Interviewer: The target is a winged helix-turn-helix transcriptional regulator from Actinomycetota.

Target sequence: MAAMFKVLADPTRLRLLSLIASVPEGEVCACDLTEPVVRSQPTVSHHLSVLVKAGLIRREQRGKWAWFQISPAESEFVRFVLGSEPPSARRPGSQEG

Starting minibinder: PLGPAEQRRRNNAMILQVLVAMIAFAIKKAAAASPAGRLPPAEIRRRIRRGYADTLPFMRRVGIEVTEDEFMRRVLHRLQ

Here is the predicted structure of the unmutated complex.
Amino acid sequence: MAAMFKVLADPTRLRLLSLIASVPEGEVCACDLTEPVVRSQPTVSHHLSVLVKAGLIRREQRGKWAWFQISPAESEFVRFVLGSEPPSARRPGSQEG
Amino acid sequence: PLGPAEQRRRNNAMILQVLVAMIAFAIKKAAAASPAGRLPPAEIRRRIRRGYADTLPFMRRVGIEVTEDEFMRRVLHRLQ
């Protein structure tokens, strides 16, 4: 697991992964990711490519914008690893409103 | 905004949680793959100690100070 550890032992990559996992539809536009992590678009794009190459997320180009979702095959792993700090955006309270 | 020391502590806590979770997940998958559906407690502890040893050089480099015993407790908690 040395390669996967290096992918996940990065605060920005963990934040991006958490953001992608937390949306109700399970996918997010690249255009919505730079402000939450306070990084430049090239930096965010680099981190996303690392996550894609690791197989943790999928990239789908939709016209001008790329969209990202957690890879279905890795959903259990990602949910387990991130589950010790549940995403606030997916709290039952935020969806019951 | 967080100062540099507080940001480092927060980042390190997050990284430690991820390391613990990854090892716990690997143990859960190995247990599910075993004929009995579980691993002996001694085997679980052995796998946790190996995970600790494998990640210790990185943890020391980034300033995560955790003993093997505390790491063991954290992984065992995640397996419950």

Designer: Every structure and every effect on binding here is a computational prediction, not a measurement.

Interviewer: What does A21I/A24L do to the starting binder?

Designer: It is expected to reduce affinity, so the start remains the working design. Both alanines, in the binder's first helix, touch target F80, and A21 also meets target V81. The larger side chains keep those contacts and I21 reaches target S84, but binder V18 loses V81, and binder R78 loses its packing and backbone hydrogen bond with F80. The added bulk seems to displace its neighbors.

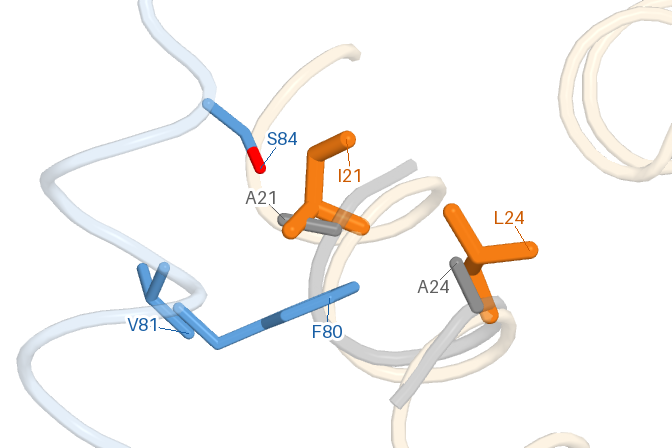
A21I/A24L beside target F80, V81 and S84, with old side chains gray, new ones orange and target residues blue. Here and below, any dashes link polar atoms that lie close in one sampled model; the text counts only contacts that most of the models share.

Interviewer: How about N11D/T55N?

Designer: That comes out ahead in the prediction and becomes the working design. Binder residue 11 rests against target P11 either way. In the second helix, N55 grazes target F5, where threonine had no stable contact, and binder M22 now reaches target M1. Neither swap can take the credit alone.

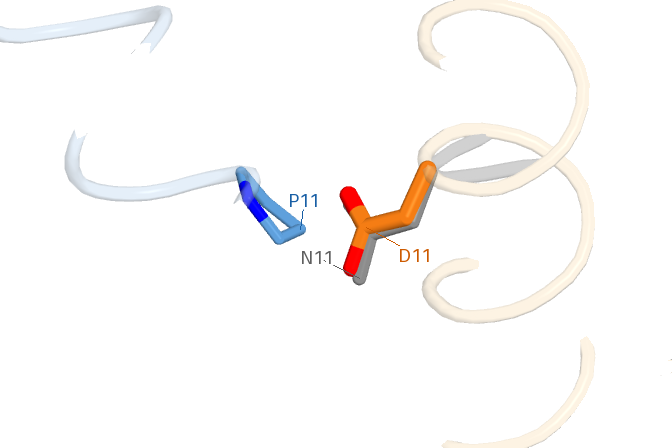
N11D next to target P11.

Interviewer: And I15E/L19F on that background?

Designer: Predicted binding is much weaker. In the first helix, I15 covers target F5 and A9, while E15 keeps only A9. F19 meets F5 as leucine did. A carboxylate may be costly on this nonpolar patch, or the new ring may crowd it.

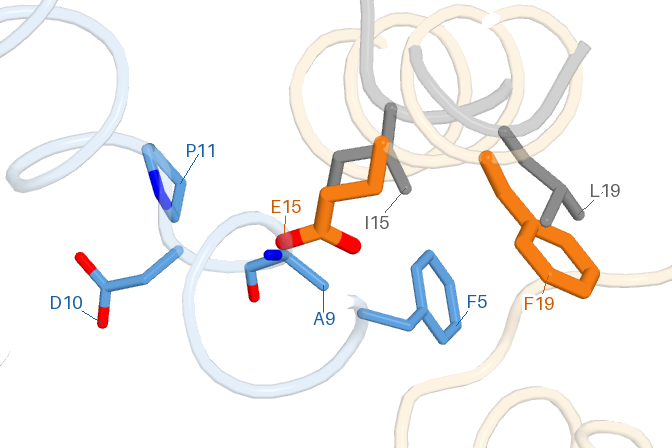
I15E/L19F with target F5, A9, D10 and P11.

Interviewer: What happens with P57E/E65D?

Designer: Predicted affinity is about the same, and the swaps are not kept. Binder position 57, in the second helix, and position 65, in a loop, make no lasting target contact before or after, which probably explains it.

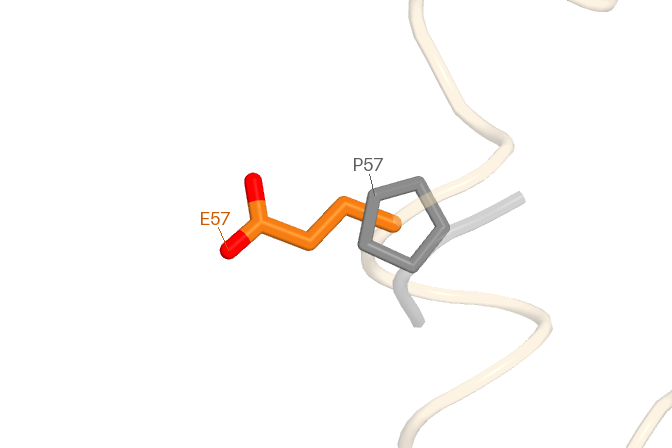
P57E, with no target residue near enough to draw.

Interviewer: What about D11N/R50N?

Designer: It finishes roughly level in the prediction, so the working design keeps D11 and R50. Asparagine touches target P11 just as aspartate does, and binder position 50 stays off the interface. This hints that the earlier gain owes more to T55N than to the charge at 11.

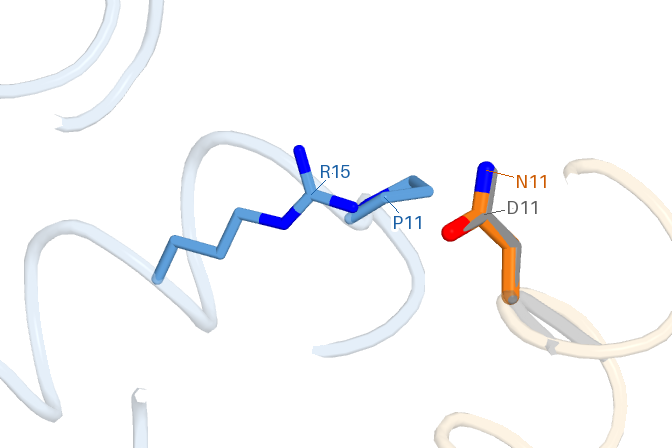
D11N near target P11 and R15.

Interviewer: How does I15W/L19W fare?

Designer: It falls far behind in the prediction. Both tryptophans touch target F5, and W15 keeps target A9 and adds a hydrogen bond to its backbone. But the binder shifts, and despite some new contacts, its D11, V18 and F58 lose target P11, V81 and A9, respectively. The two large rings apparently fit only by moving the rest of the interface.

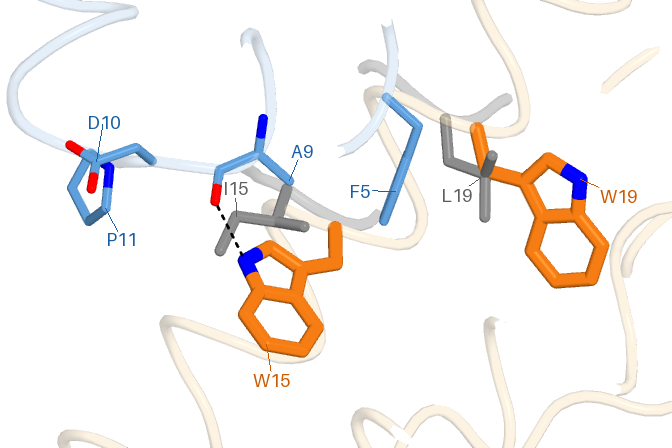
I15W/L19W against target F5, A9, D10 and P11.

Interviewer: And M22F/F58M?

Designer: Predicted affinity decreases sharply. Binder M22 nestles among target M1, M4, F5, L8 and F77, and phenylalanine reaches the same set. Binder F58 lies against target F5 and A9, whereas M58 keeps only A9. The contacts hardly explain so large a drop, though a rigid ring at 22 may fit less well than flexible methionine.

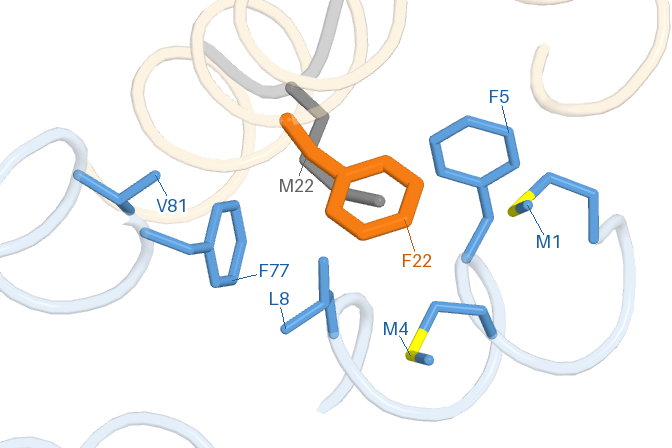
M22F among target M1, M4, F5, L8, F77 and V81.

Interviewer: What does I15K/L19G do?

Designer: Predicted binding is essentially unchanged, and the working design stays. K15 keeps target A9 but leaves target F5, which G19 only brushes. Meanwhile, binder V18, I23 and F58 pick up target F5, M1 and K6, respectively, which may compensate. So I15 and L19 look replaceable, and the earlier losses there may reflect bulk or negative charge.

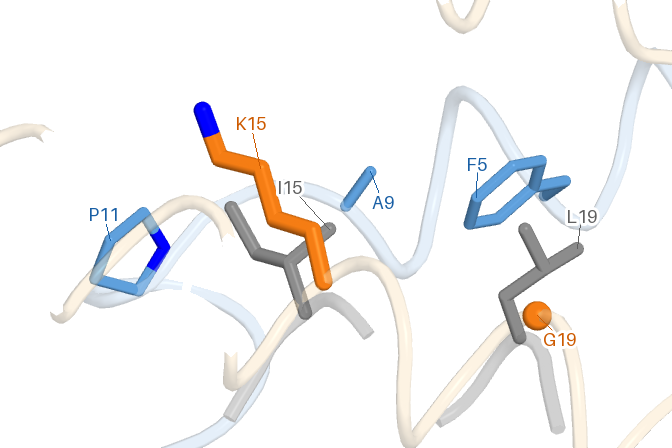
I15K/L19G beside target F5, A9 and P11.

Interviewer: How about M22K/R78I?

Designer: It is far inferior by the score. K22 retains only target M4 and F77 from methionine's cluster. In the third helix, I78 still touches target F80 but cannot make arginine's hydrogen bonds to the F80 backbone and target S84. Putting a charge among hydrophobic residues and removing those bonds could both be costly.

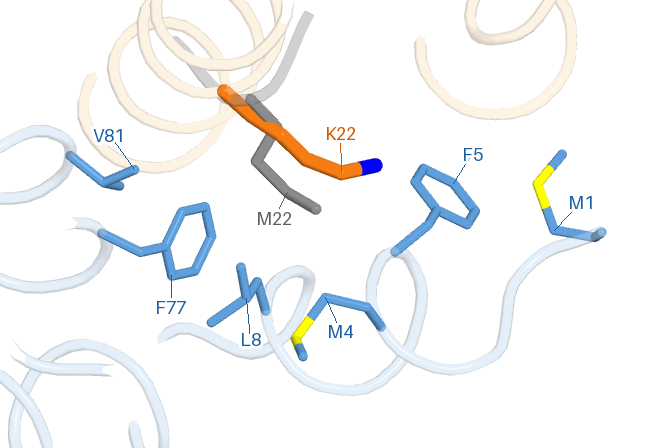
M22K with target M1, M4, F5, L8, F77 and V81.

Interviewer: What comes of Q17D/N55D?

Designer: Predicted binding is weaker. Binder Q17 lies against target S84 and hydrogen-bonds to its backbone, while the shorter aspartate makes no consistent contact. Binder residue 55 skims target F5 in either form. The lost link to S84 is the visible suspect, although a charge near F5 may also hurt.

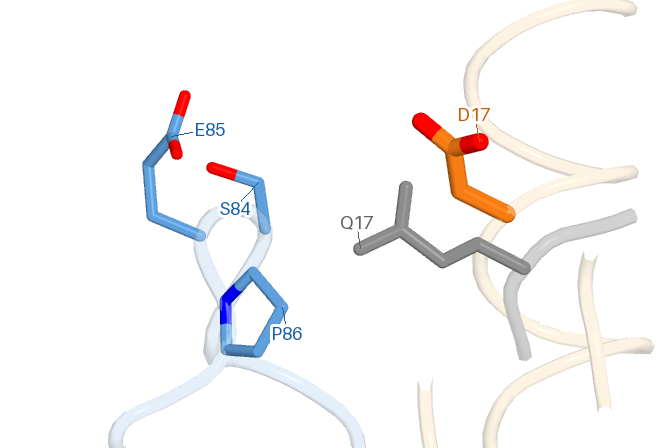
Q17D near target S84, E85 and P86.

Interviewer: And A21I/I23V?

Designer: That is expected to reduce affinity greatly. In the working design, A21 sits against target F80 and V81, and I23 just reaches target M1. The variant cannot be placed reliably, so its contacts are unknown. Both variants carrying I21 lose ground, which suggests that a branched hydrophobic side chain fits poorly there, though neither isolates it.

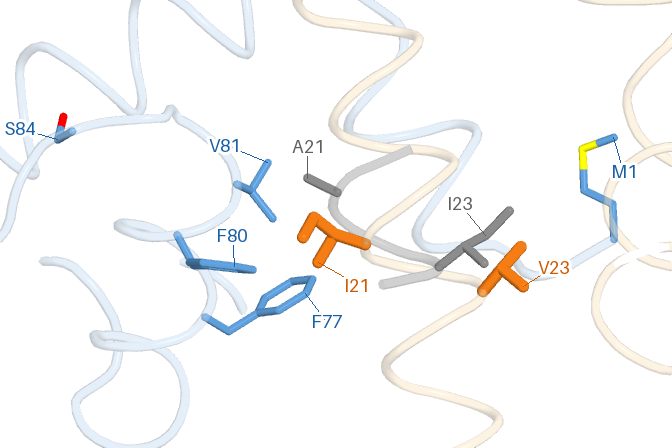
A21I/I23V with target M1, F77, F80, V81 and S84.

Interviewer: What about D11L/A21Y?

Designer: It comes out far behind in the prediction. The original residues touch target P11 from position 11 and target F80 and V81 from position 21, but the variant has no trustworthy binding arrangement to compare. Tyrosine may be too large for alanine's space, and a cost from L11 cannot be excluded.

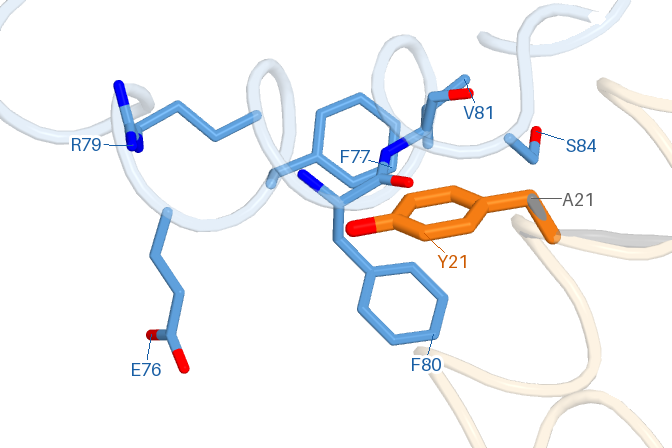
A21Y laid onto the working design's pose, near target F77, F80, V81 and S84.

Interviewer: How does V18L/F25E do?

Designer: Predicted affinity decreases steeply. Binder V18 fits against target L8, L14 and V81, and binder F25 against target E76, F77 and F80. The variant's placement is too uncertain to read. Glutamate would remove aromatic packing and bring a like charge toward E76, while leucine might overfill valine's site.

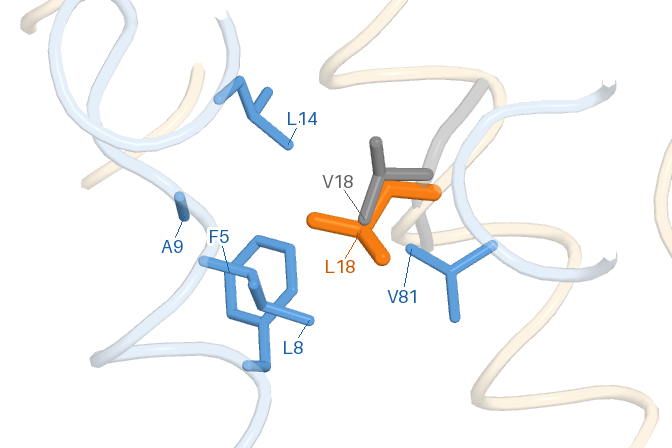
V18L among target F5, L8, A9, L14 and V81.

Interviewer: What does I15W/I23H give?

Designer: It is inferior by the score. W15 keeps isoleucine's contacts with target F5 and A9 and again bonds to the A9 backbone, while H23 meets target M1 more fully. However, binder K28 loses target F80, and binder F58 loses A9. That last loss occurs in both W15 variants, so the tryptophan may gain its hydrogen bond at a neighbor's expense.

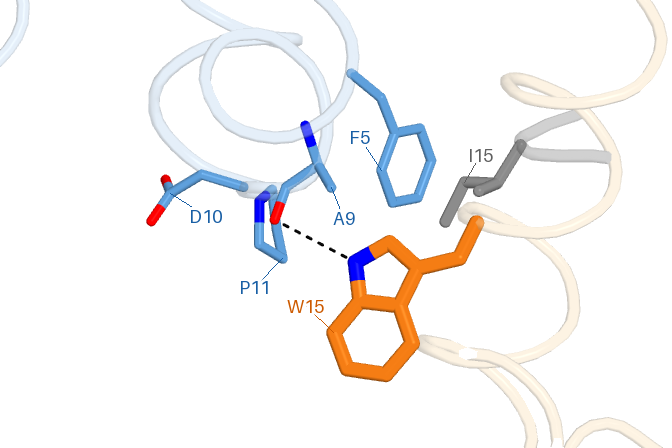
I15W beside target F5, A9, D10 and P11.

Interviewer: And F25N/K29R?

Designer: Predicted binding is far weaker, and no dependable pose emerges. In the working design, F25 lies against target E76, F77 and F80, and K29 forms a salt bridge with E76. Arginine preserves the positive charge, so exchanging the ring for a small polar amide is the likelier cause.

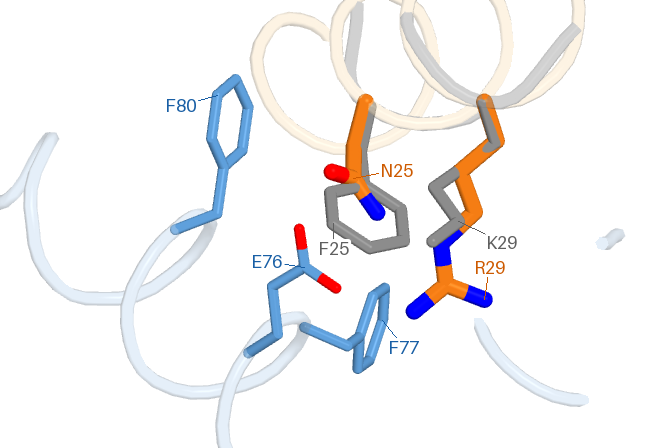
F25N/K29R laid onto the working design's pose, with target E76, F77 and F80.

Interviewer: What happens with R10A/A21N?

Designer: Predicted affinity increases, and this becomes the working design. Binder position 10 has no regular target contact in either form. N21 keeps alanine's packing against target F80 and V81 and adds a hydrogen bond to the V81 backbone. That bond plausibly explains the gain, though R10A may contribute. Position 21 can evidently take something larger than alanine when its shape and polarity suit.

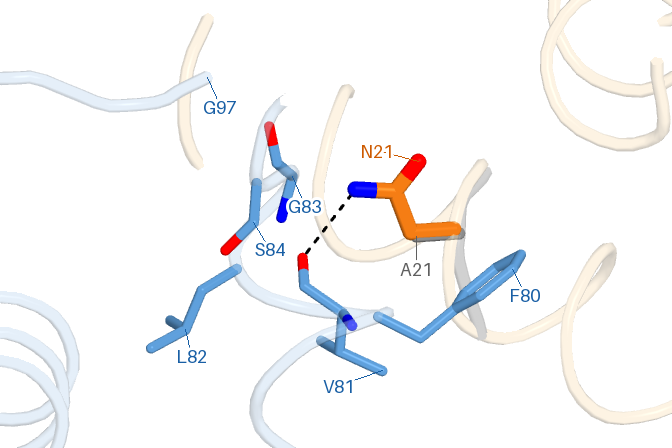
A21N next to target F80, V81, L82, G83 and S84.

Interviewer: From there, what about D11N/F58E?

Designer: It is expected to enhance affinity, and both swaps are carried forward. N11 keeps target P11 but gives up a salt bridge that D11 makes with target R15 in this background. F58 touches target F5 and A9, whereas E58 touches F5 and target K6, and binder M59 joins in on F5. Glutamate may suit the nearby lysine, although no salt bridge appears. D11N was part of a neutral pair earlier, which points toward F58E without proving it.

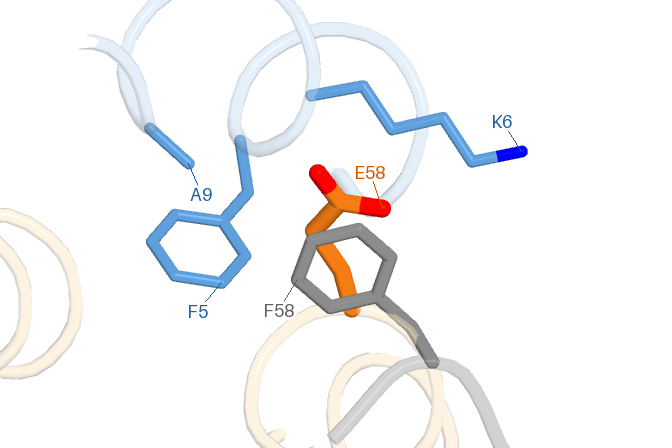
F58E beside target F5, K6 and A9.

Interviewer: How does F25I/N55I compare?

Designer: It comes out behind in the prediction. I25 holds target F77 and F80 but loses target E76, and binder K29's salt bridge to E76 goes too. Binder residue 55 touches target F5 either way, while binder M22 loses F77 and binder M59 loses F5. Hydrophobicity alone may not replace the ring's reach at 25.

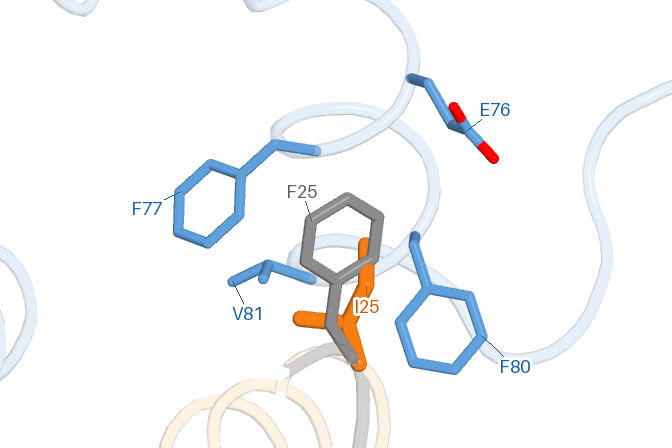
F25I with target E76, F77, F80 and V81.

Interviewer: And L19T/F25L?

Designer: Predicted binding is much weaker. T19 still meets target F5, but L25, like isoleucine, keeps only target F77 and F80, and the salt bridge from binder K29 to target E76 again disappears. Binder M22 also loses target M1, and binder N55 loses F5. The repeated pattern suggests that F25 helps seat this end of the helix, though T19 may share the blame.

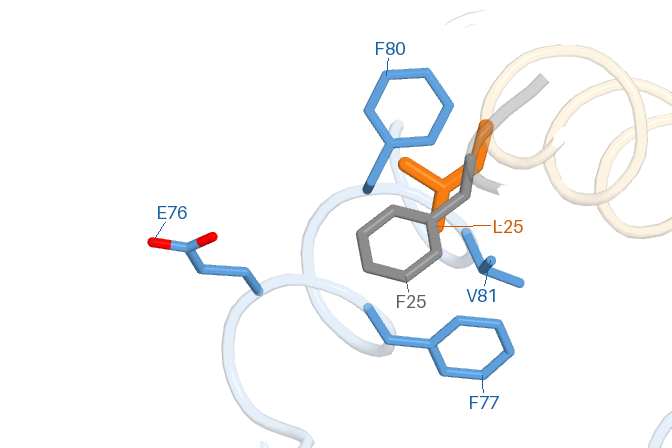
F25L with target E76, F77, F80 and V81.

Interviewer: Which design is best overall?

Designer: The working design after D11N/F58E, which is far superior to the start by the score. It carries R10A/A21N/T55N/F58E, with position 11 back to asparagine, and its interface is predicted with confidence.

Final sequence: PLGPAEQRRANNAMILQVLVNMIAFAIKKAAAASPAGRLPPAEIRRRIRRGYADNLPEMRRVGIEVTEDEFMRRVLHRLQ

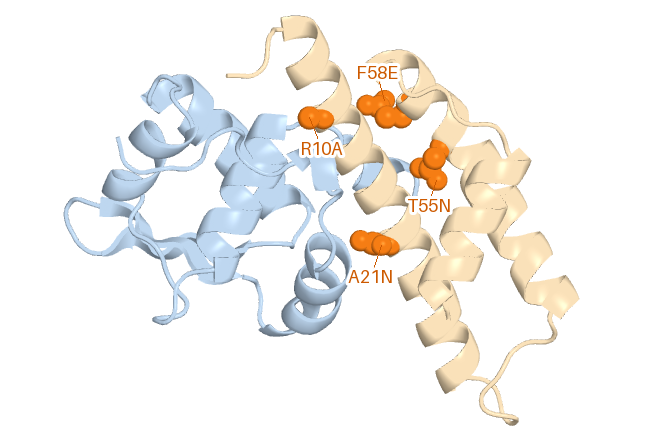
The final complex, with the target pale blue, the binder pale orange and side chains that differ from the start as orange spheres.

Interviewer: So what does this target want from a binder?

Designer: The predictions favor a helix that lays well-fitted nonpolar side chains across the target's hydrophobic face, though paired swaps make each assignment an inference. Binder V18 meets target L8, L14 and V81, flexible M22 sits among target M1, M4, F5 and F77, and aromatic F25 covers target E76, F77 and F80.

Around that core, they favor polar side chains with partners: N21 bonding to the target's V81 backbone, R78 to its F80 backbone, and K29 pairing with its E76. Glutamine appears preferable to aspartate at binder position 17. On the second helix, they favor N55 by target F5 and E58 by target K6.

The swaps to avoid, by these predictions, are lysine or a ring at binder position 22, smaller or polar replacements for F25, isoleucine or tyrosine at 21, and large aromatics at 15 and 19. An added contact seems to help only when the surrounding interface stays in place.